# Mutating a minibinder against a type I restriction enzyme domain

The target is a type I restriction enzyme R protein N-terminal domain-containing protein from Bacteroidota.

Target sequence: MNLPDFEFKIKKENEKYQIFDRIRRTFVALTPEEWVRQNVVNHLIENLAYPANSIANEVSITYNKLKKRCDSIVYDDDFAPIVIAEYKAESVEITQTVFDQASVYNQKLNVPYLLISNGLVHLFCYVDRDNKKLLFFEQIPDYQSLITHRKSIS

Starting binder: MSREEELRKKGKEILKKLRESYKKELEKEGEKLTDDDIDYYLNKYHEAVFAAQQGDVGKEDVEKLLKYVEDEELKEEVIKLLEELAEVANE

Predicted starting complex, target first:
Amino acid sequence: MNLPDFEFKIKKENEKYQIFDRIRRTFVALTPEEWVRQNVVNHLIENLAYPANSIANEVSITYNKLKKRCDSIVYDDDFAPIVIAEYKAESVEITQTVFDQASVYNQKLNVPYLLISNGLVHLFCYVDRDNKKLLFFEQIPDYQSLITHRKSIS
Amino acid sequence: MSREEELRKKGKEILKKLRESYKKELEKEGEKLTDDDIDYYLNKYHEAVFAAQQGDVGKEDVEKLLKYVEDEELKEEVIKLLEELAEVANE
């Protein structure tokens, strides 16, 4: 994991590990992908000042009559979705194809930023629809910088 | 200000009221709560507002949201907001 260490509540039940999700306030199955989500979300909150009450995990949407689940959504202070996040297990390489698939969700939700992470690589970009391109940040921005950038392009 | 913008502003005002309401109610039960506990309940409000903006007001989700809210006027403000957001989304 390419993030600071965090302390998590982890338990074993029926031969399977579970991790406490502070956003959903419940224990969930500790899969490789879930491990990445929990570390990235904690990093957003603890190190980048994202408000915990502005993050939703496992939000379902409908796309072309098919139900799709967003891994995380971050809201701005006007209840508008500002970031859609997708997580992959550490073993999954982050490729252009992975990015292209994630951008389908962004088009449906009209969400200006996209985060894709496997815990080792964290790609954060602005979706510039006017110029039909993705503008990548050097690192995940803190929440205030993100809000400021969004207002500058609005 | 468009109706959608007015509703979002009202949503922010209600968020502040909900934060204070959750804090007050949980303190009455004899336990001090962390900001994380209050943030959990406020997450339910954020999820409900987002769903309503998509035209989806689930009655079960509204019941979960209001579980610890005793202020009947605040409950009605929340319900009215979610219904109005869903109306705008379905127009």

Nothing here was measured in a lab: every structure and every effect of a mutation is a computed prediction.

Trial 1. The binder's second helix takes four mutations: Asp36 to Glu, Tyr41 to Leu, Val49 to Gln and Gln53 to Ala. The starting design, our first reference, has no reliable pose, so their original contacts are unknown. The set is predicted to diminish binding, and the variant's placement is just as uncertain.

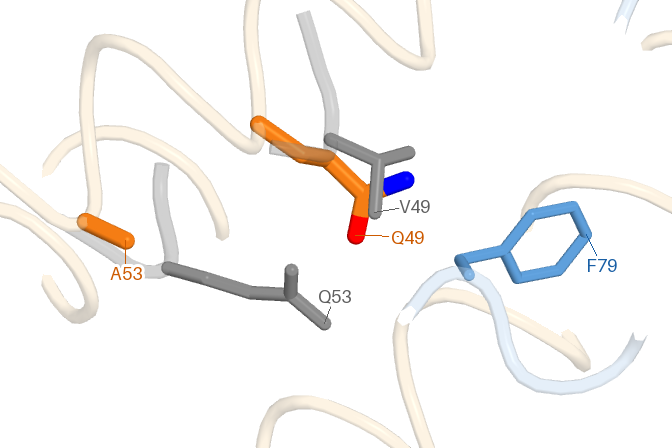
Val49 to Gln and Gln53 to Ala near target Phe79, with old side chains gray, new ones orange and the target blue. Dashes in these pictures mark polar contacts in a single prediction; some don't hold up in repeat predictions, and the text doesn't count them.

Trial 2. Lys12 to Leu removes a charge from the first helix, while Tyr45 to Lys adds one to the second. Neither has known contacts. Predicted binding falls, with no dependable pose to explain why.

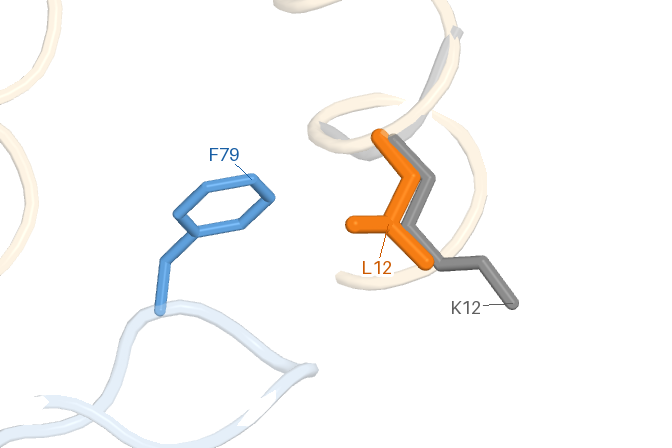
Lys12 to Leu near target Phe79, with the old binder laid onto the new pose.

Trial 3. Leu42 to Ile moves a side-chain branch closer to the backbone of the still unplaced second helix. This is predicted to diminish binding. The pose stays uncertain, though isoleucine's lower helix propensity could contribute.

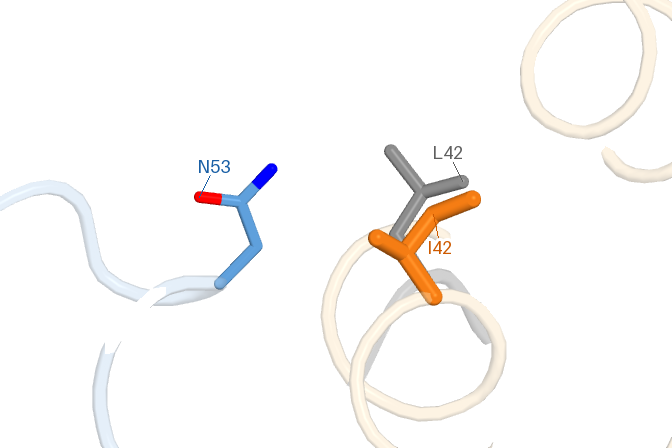
Leu42 to Ile beside target Asn53.

Trial 4. Lys12 to Glu reverses a charge, and Asp37 to Glu lengthens an acidic side chain, both without known partners. The pair lowers predicted binding, again leaving no trustworthy contacts to interpret.

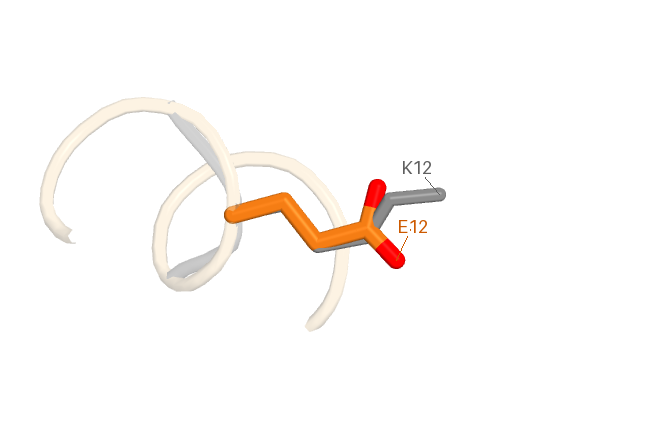
Lys12 to Glu, with the old binder laid onto the new pose and no target residue close enough to draw.

Trial 5. Phe50 to Tyr adds a hydroxyl to a second-helix ring whose partners are unknown. It is predicted to boost binding and becomes the reference. A credible pose emerges, with Tyr50 against the target's Ile61, Tyr75 and Pro81 and hydrogen-bonded to the backbone of target Thr62. That polar contact probably helps settle the ring on this largely nonpolar patch.

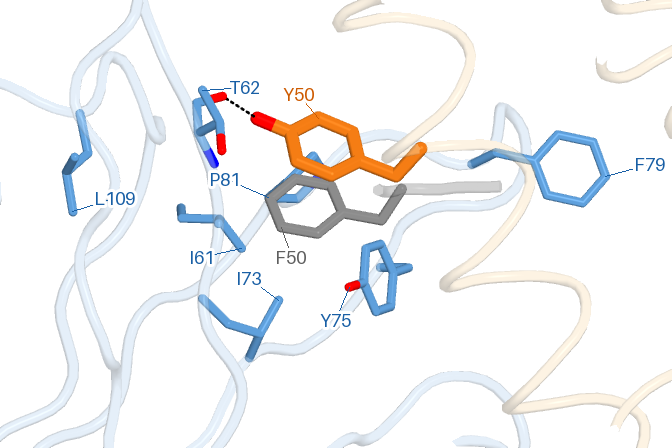
Phe50 to Tyr among target Ile61, Thr62, Tyr75 and Pro81.

Trial 6. Gly11 to Ala changes a first-helix residue that grazes target Phe79. His46 to Tyr replaces a ring that leans on Phe79 and hydrogen-bonds to target Asn53. Together they boost predicted binding, and both are kept. Ala11 now packs against Phe79, and Tyr46 against the target's Asn53, Tyr75 and Phe79. Fuller packing or a steadier helix may outweigh the loss of Asn53's hydrogen bonds to binder positions 39 and 46 and its contact with binder Leu42.

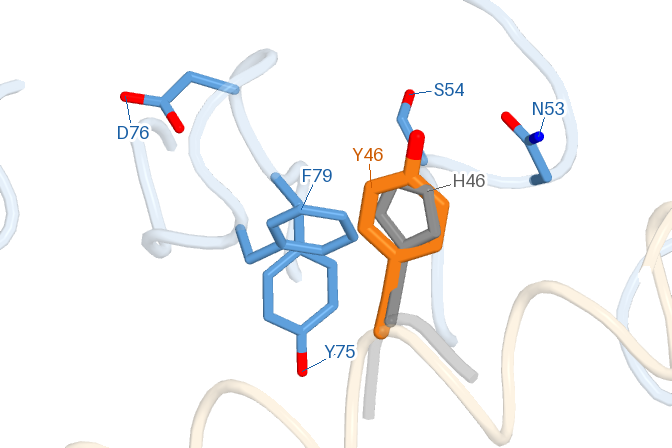
His46 to Tyr among target Asn53, Tyr75 and Phe79.

Trial 7. Glu47 to Ala trims a side chain resting on target Tyr75, and Tyr50 to Asp removes the ring bonded to target Thr62. Predicted binding hardly moves, so the reference stays. Ala47 only brushes Tyr75, while Asp50 keeps the target's Tyr75 and Pro81 but loses Ile61 and Thr62. Binder Leu42 regains target Asn53, which may compensate. Tyr50 appears replaceable in this setting.

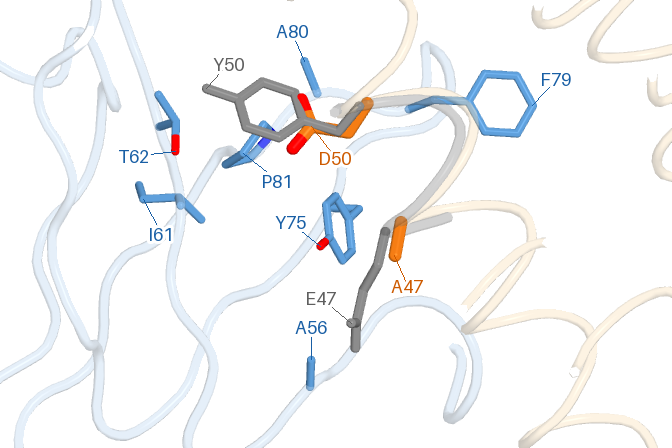
Tyr50 to Asp and Glu47 to Ala near target Thr62, Tyr75 and Pro81.

Trial 8. Val49 to Ala shrinks a second-helix residue lying against target Phe79. The model predicts a boost in binding, and Ala49 joins the reference. It still meets Phe79, while binder Gln53 gains hydrogen bonds to the backbone of target Asp78 and Phe79, and binder Leu42 contacts target Asn53. The smaller side chain probably lets the helix sit closer.

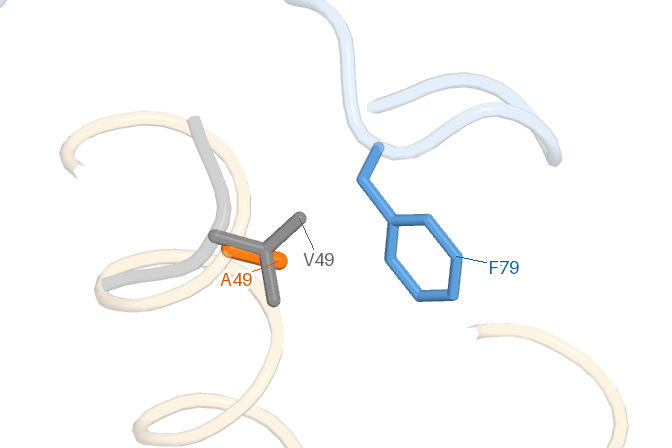
Val49 to Ala beside target Phe79.

Trial 9. Arg19 to Leu alters a first-helix residue that skims target Asn53, and Glu47 to Lys reverses the charge against target Tyr75. The combination is predicted to diminish binding. Leu19 has no lasting contact, Lys47 only grazes the target's Val59 and Tyr75, and binder Gln53 loses its bond to target Phe79. Either mutation could be responsible.

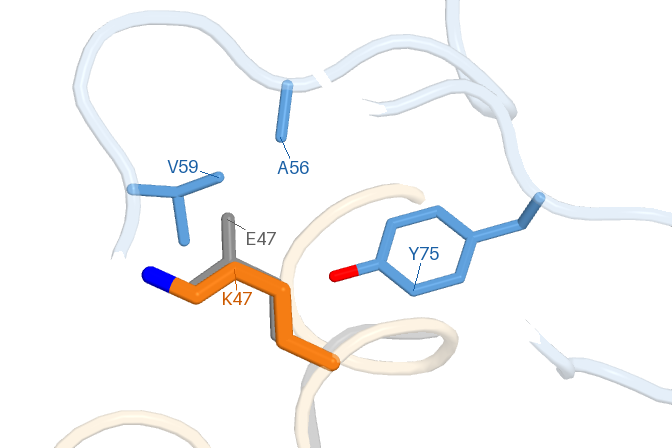
Glu47 to Lys near target Ala56, Val59 and Tyr75.

Trial 10. The first helix receives Arg8 to Gln, Ala11 to Gln, Leu15 to Gln and Arg19 to Gln. Arg8 rests on target Asp78, Ala11 and Leu15 on target Phe79, and Arg19 lightly on target Asn53. Predicted binding drops sharply, and the pose becomes unreliable. Polar amides plausibly make a poor pocket for Phe79, though no single mutation can be blamed.

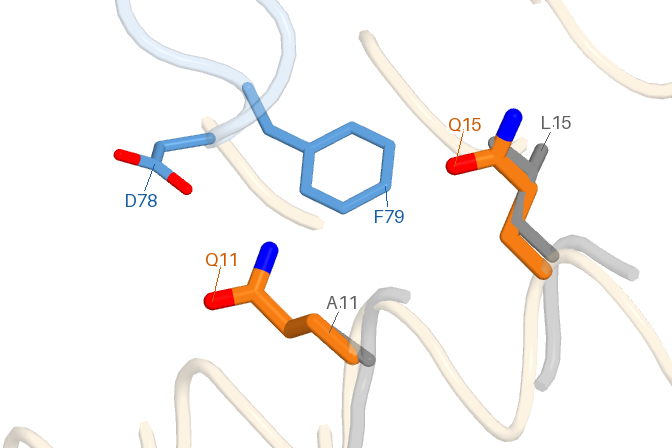
Ala11 to Gln and Leu15 to Gln near target Asp78 and Phe79.

Trial 11. Ala11 to Asp puts a charge where a methyl group meets target Phe79. This alone is predicted to diminish binding greatly. Asp11 still touches the ring, but binder Arg8 loses target Asp78 and binder Gln53 loses its bond to Phe79. A carboxylate is likely costly to bury against a nonpolar ring, particularly near an acidic loop.

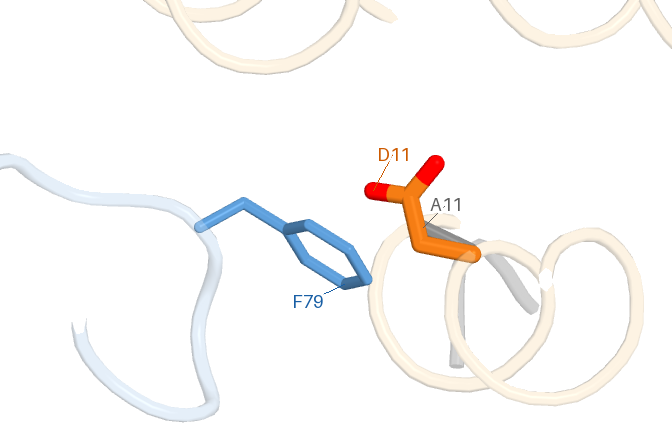
Ala11 to Asp beside target Phe79.

Trial 12. Here the mutations are Arg8 to Tyr, Asp39 to Thr, Tyr41 to Trp and Tyr50 to Gln. On the target, Arg8 touches Asp78, Asp39 touches Ala52 and Asn53, Tyr41 hydrogen-bonds to Arg25, and Tyr50 engages Thr62, Tyr75 and Pro81. The predicted loss of binding is large, and no credible pose remains. Disturbing so many sites at once may be too much.

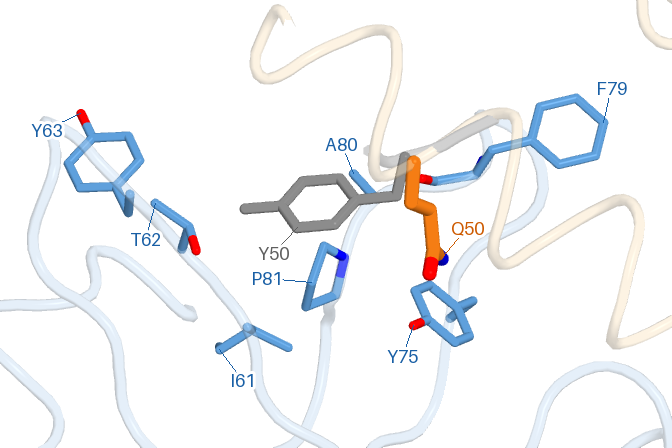
Tyr50 to Gln near target Thr62, Tyr75 and Pro81, with the variant laid onto the earlier design's pose.

Trial 13. Asp36 to Glu lengthens a second-helix side chain that forms a salt bridge with target Arg22. Binding is predicted to be about the same, and Asp36 stays. Glu36 merely brushes the target's Phe20 and Arg22, suggesting that the bridge contributes little.

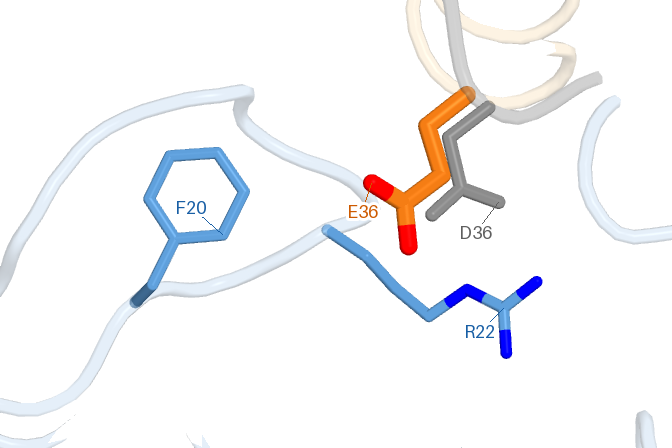
Asp36 to Glu near target Phe20 and Arg22.

Trial 14. Glu4 to Leu, away from the interface, accompanies Asp39 to Asn, Asn43 to Gly and Tyr45 to Phe. On the target, Asp39 touches Ala52 and Asn53, Asn43 hydrogen-bonds to the backbone of Asn53 and Ile55, and Tyr45 lies against Phe79. The set is predicted to boost binding and becomes the reference. Asn39 and Phe45 keep those partners, Leu4 stays clear, Gly43 only skims Asn53, and binder Lys12 gains target Asp77. Less charge and bulk near Asn53 might help, but the contacts offer no clear explanation.

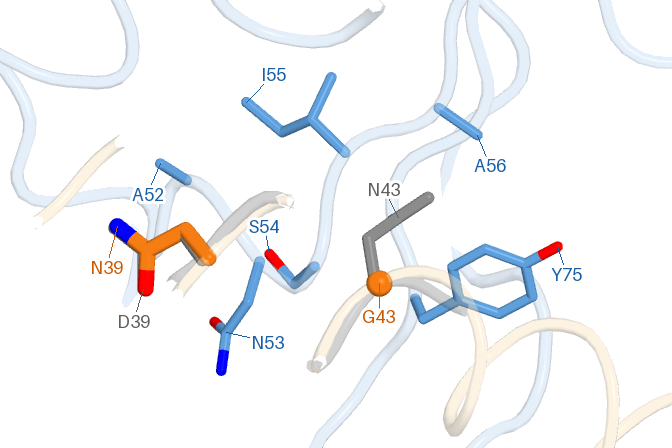
Asn43 to Gly and Asp39 to Asn near target Ala52, Asn53 and Ile55.

Trial 15. Glu47 to Arg replaces a residue now only grazing the target's Ala56, Val59 and Tyr75, while Leu65 to Ile changes a third-helix position off the interface. Predicted binding holds level, and neither is kept. Arg47 packs against Val59 and Tyr75, and binder Gln54 reaches target Tyr63. These gains may be offset as binder Lys12, Tyr50 and Gln53 lose their links to target Asp77, Ile61 and Phe79, respectively.

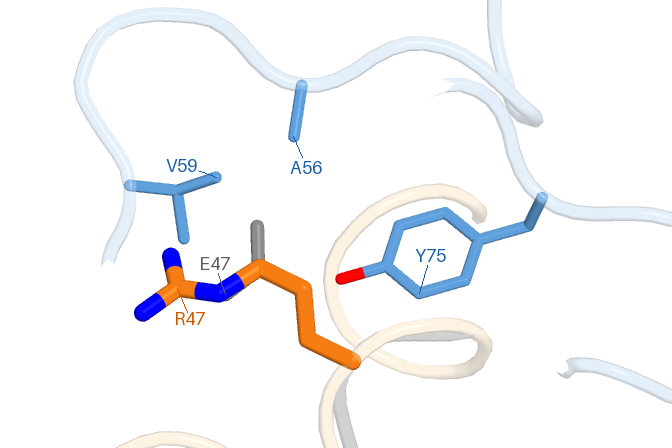
Glu47 to Arg near target Ala56, Val59 and Tyr75.

Trial 16. Glu47 to Arg returns at the same lightly touching position, now with Leu33 to Tyr in a loop and Leu66 to Phe in the third helix, both off the interface. A boost in binding is predicted, and all three carry forward. Arg47 rests on target Tyr75, neither new ring reaches the target, and the same links are lost as in trial 15. The contacts do not explain the gain, though the rings might steady the binder's fold.

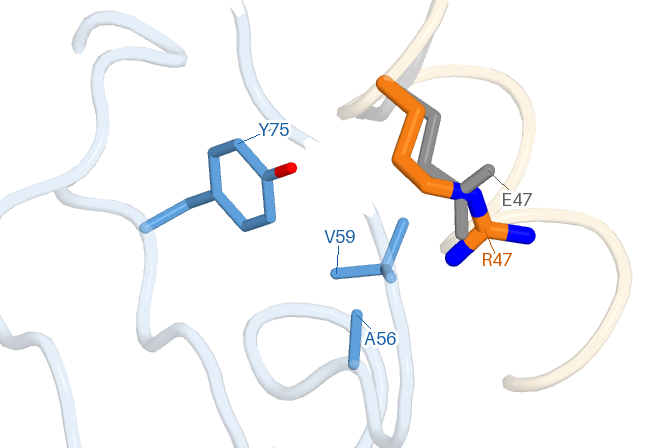
Glu47 to Arg beside target Ala56, Val59 and Tyr75.

Trial 17. The second helix takes Tyr40 to Lys, Gly43 to Asn, Tyr46 to Phe and Arg47 to Thr. On the target, Tyr40 lies against Arg24 and Arg25, Gly43 skims Asn53, Tyr46 spans Asn53, Ser54, Tyr75 and Phe79, and Arg47 meets Tyr75. This is predicted to diminish binding severely, leaving no reliable pose. Losing Tyr40's ring beside the arginines and putting a positive charge there is one possible cause.

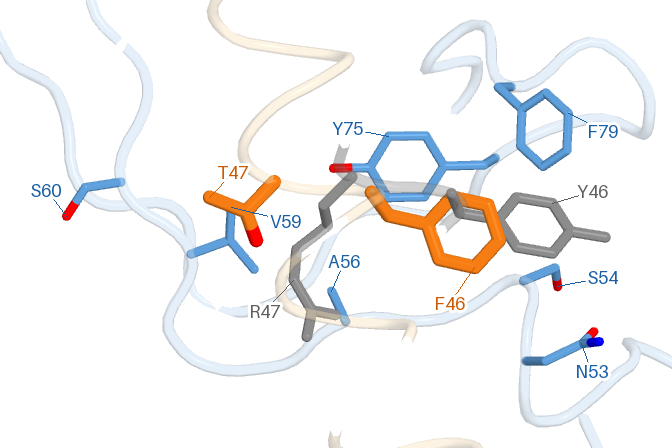
Tyr46 to Phe and Arg47 to Thr near target Asn53, Ser54, Tyr75 and Phe79.

Trial 18. Arg47 to His puts a compact ring in place of the long side chain on target Tyr75. Predicted binding is essentially unchanged, so Arg47 remains. His47 hydrogen-bonds to Tyr75, and binder Gln53 recovers its bond to target Phe79. The position seems to accept either kind of contact.

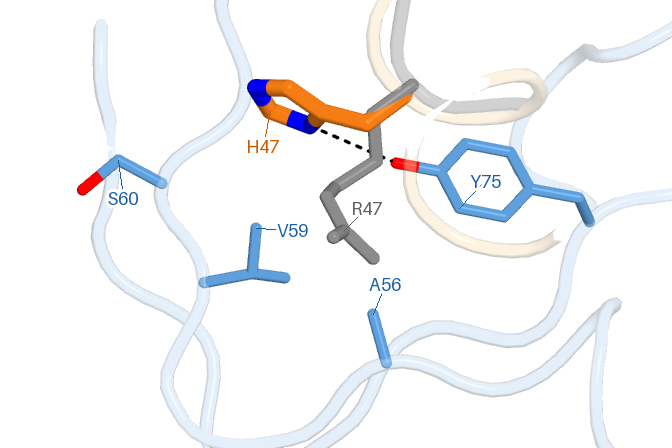
Arg47 to His near target Val59 and Tyr75.

The best design is the one from trial 16, with a confidently modelled interface and far better predicted binding than the start.

Final binder: MSRLEELRKKAKEILKKLRESYKKELEKEGEKYTDDDINYYLGKFYRAAYAAQQGDVGKEDVEKLFKYVEDEELKEEVIKLLEELAEVANE

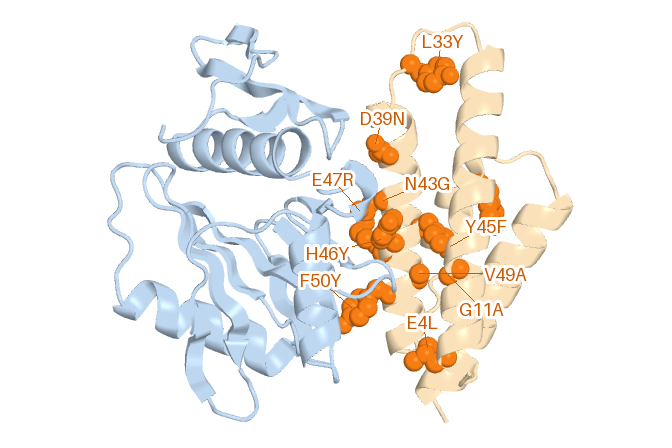
The final complex, with the target pale blue, the binder pale orange and side chains that differ from the start as orange spheres.

The predictions favor a binder that cups target Phe79 in nonpolar side chains: small alanines at 11 and 49, backed by Leu15, Phe45 and Tyr46. Binder Arg8, Lys12 and Gln53 complement neighboring target Asp78. Tyr46 also reaches the target's Asn53 and Tyr75, while Tyr50 covers Tyr75 and Pro81 and bonds to the Thr62 backbone, although Asp was tolerated at 50 alongside Ala47. Position 47 accepts Arg or His.

Farther along, the favored design sets Asn39, Leu42 and Gly43 by target Asn53, and meets the target's Arg22, Arg24 and Arg25 with Asp36, Asp37 and Tyr40, with Glu also tolerated at 36. The predictions argue most clearly against Asp at 11, and also disfavor Val at 49 and, in the starting design, Ile at 42. Extra hydrogen bonds alone do not assure better predicted binding.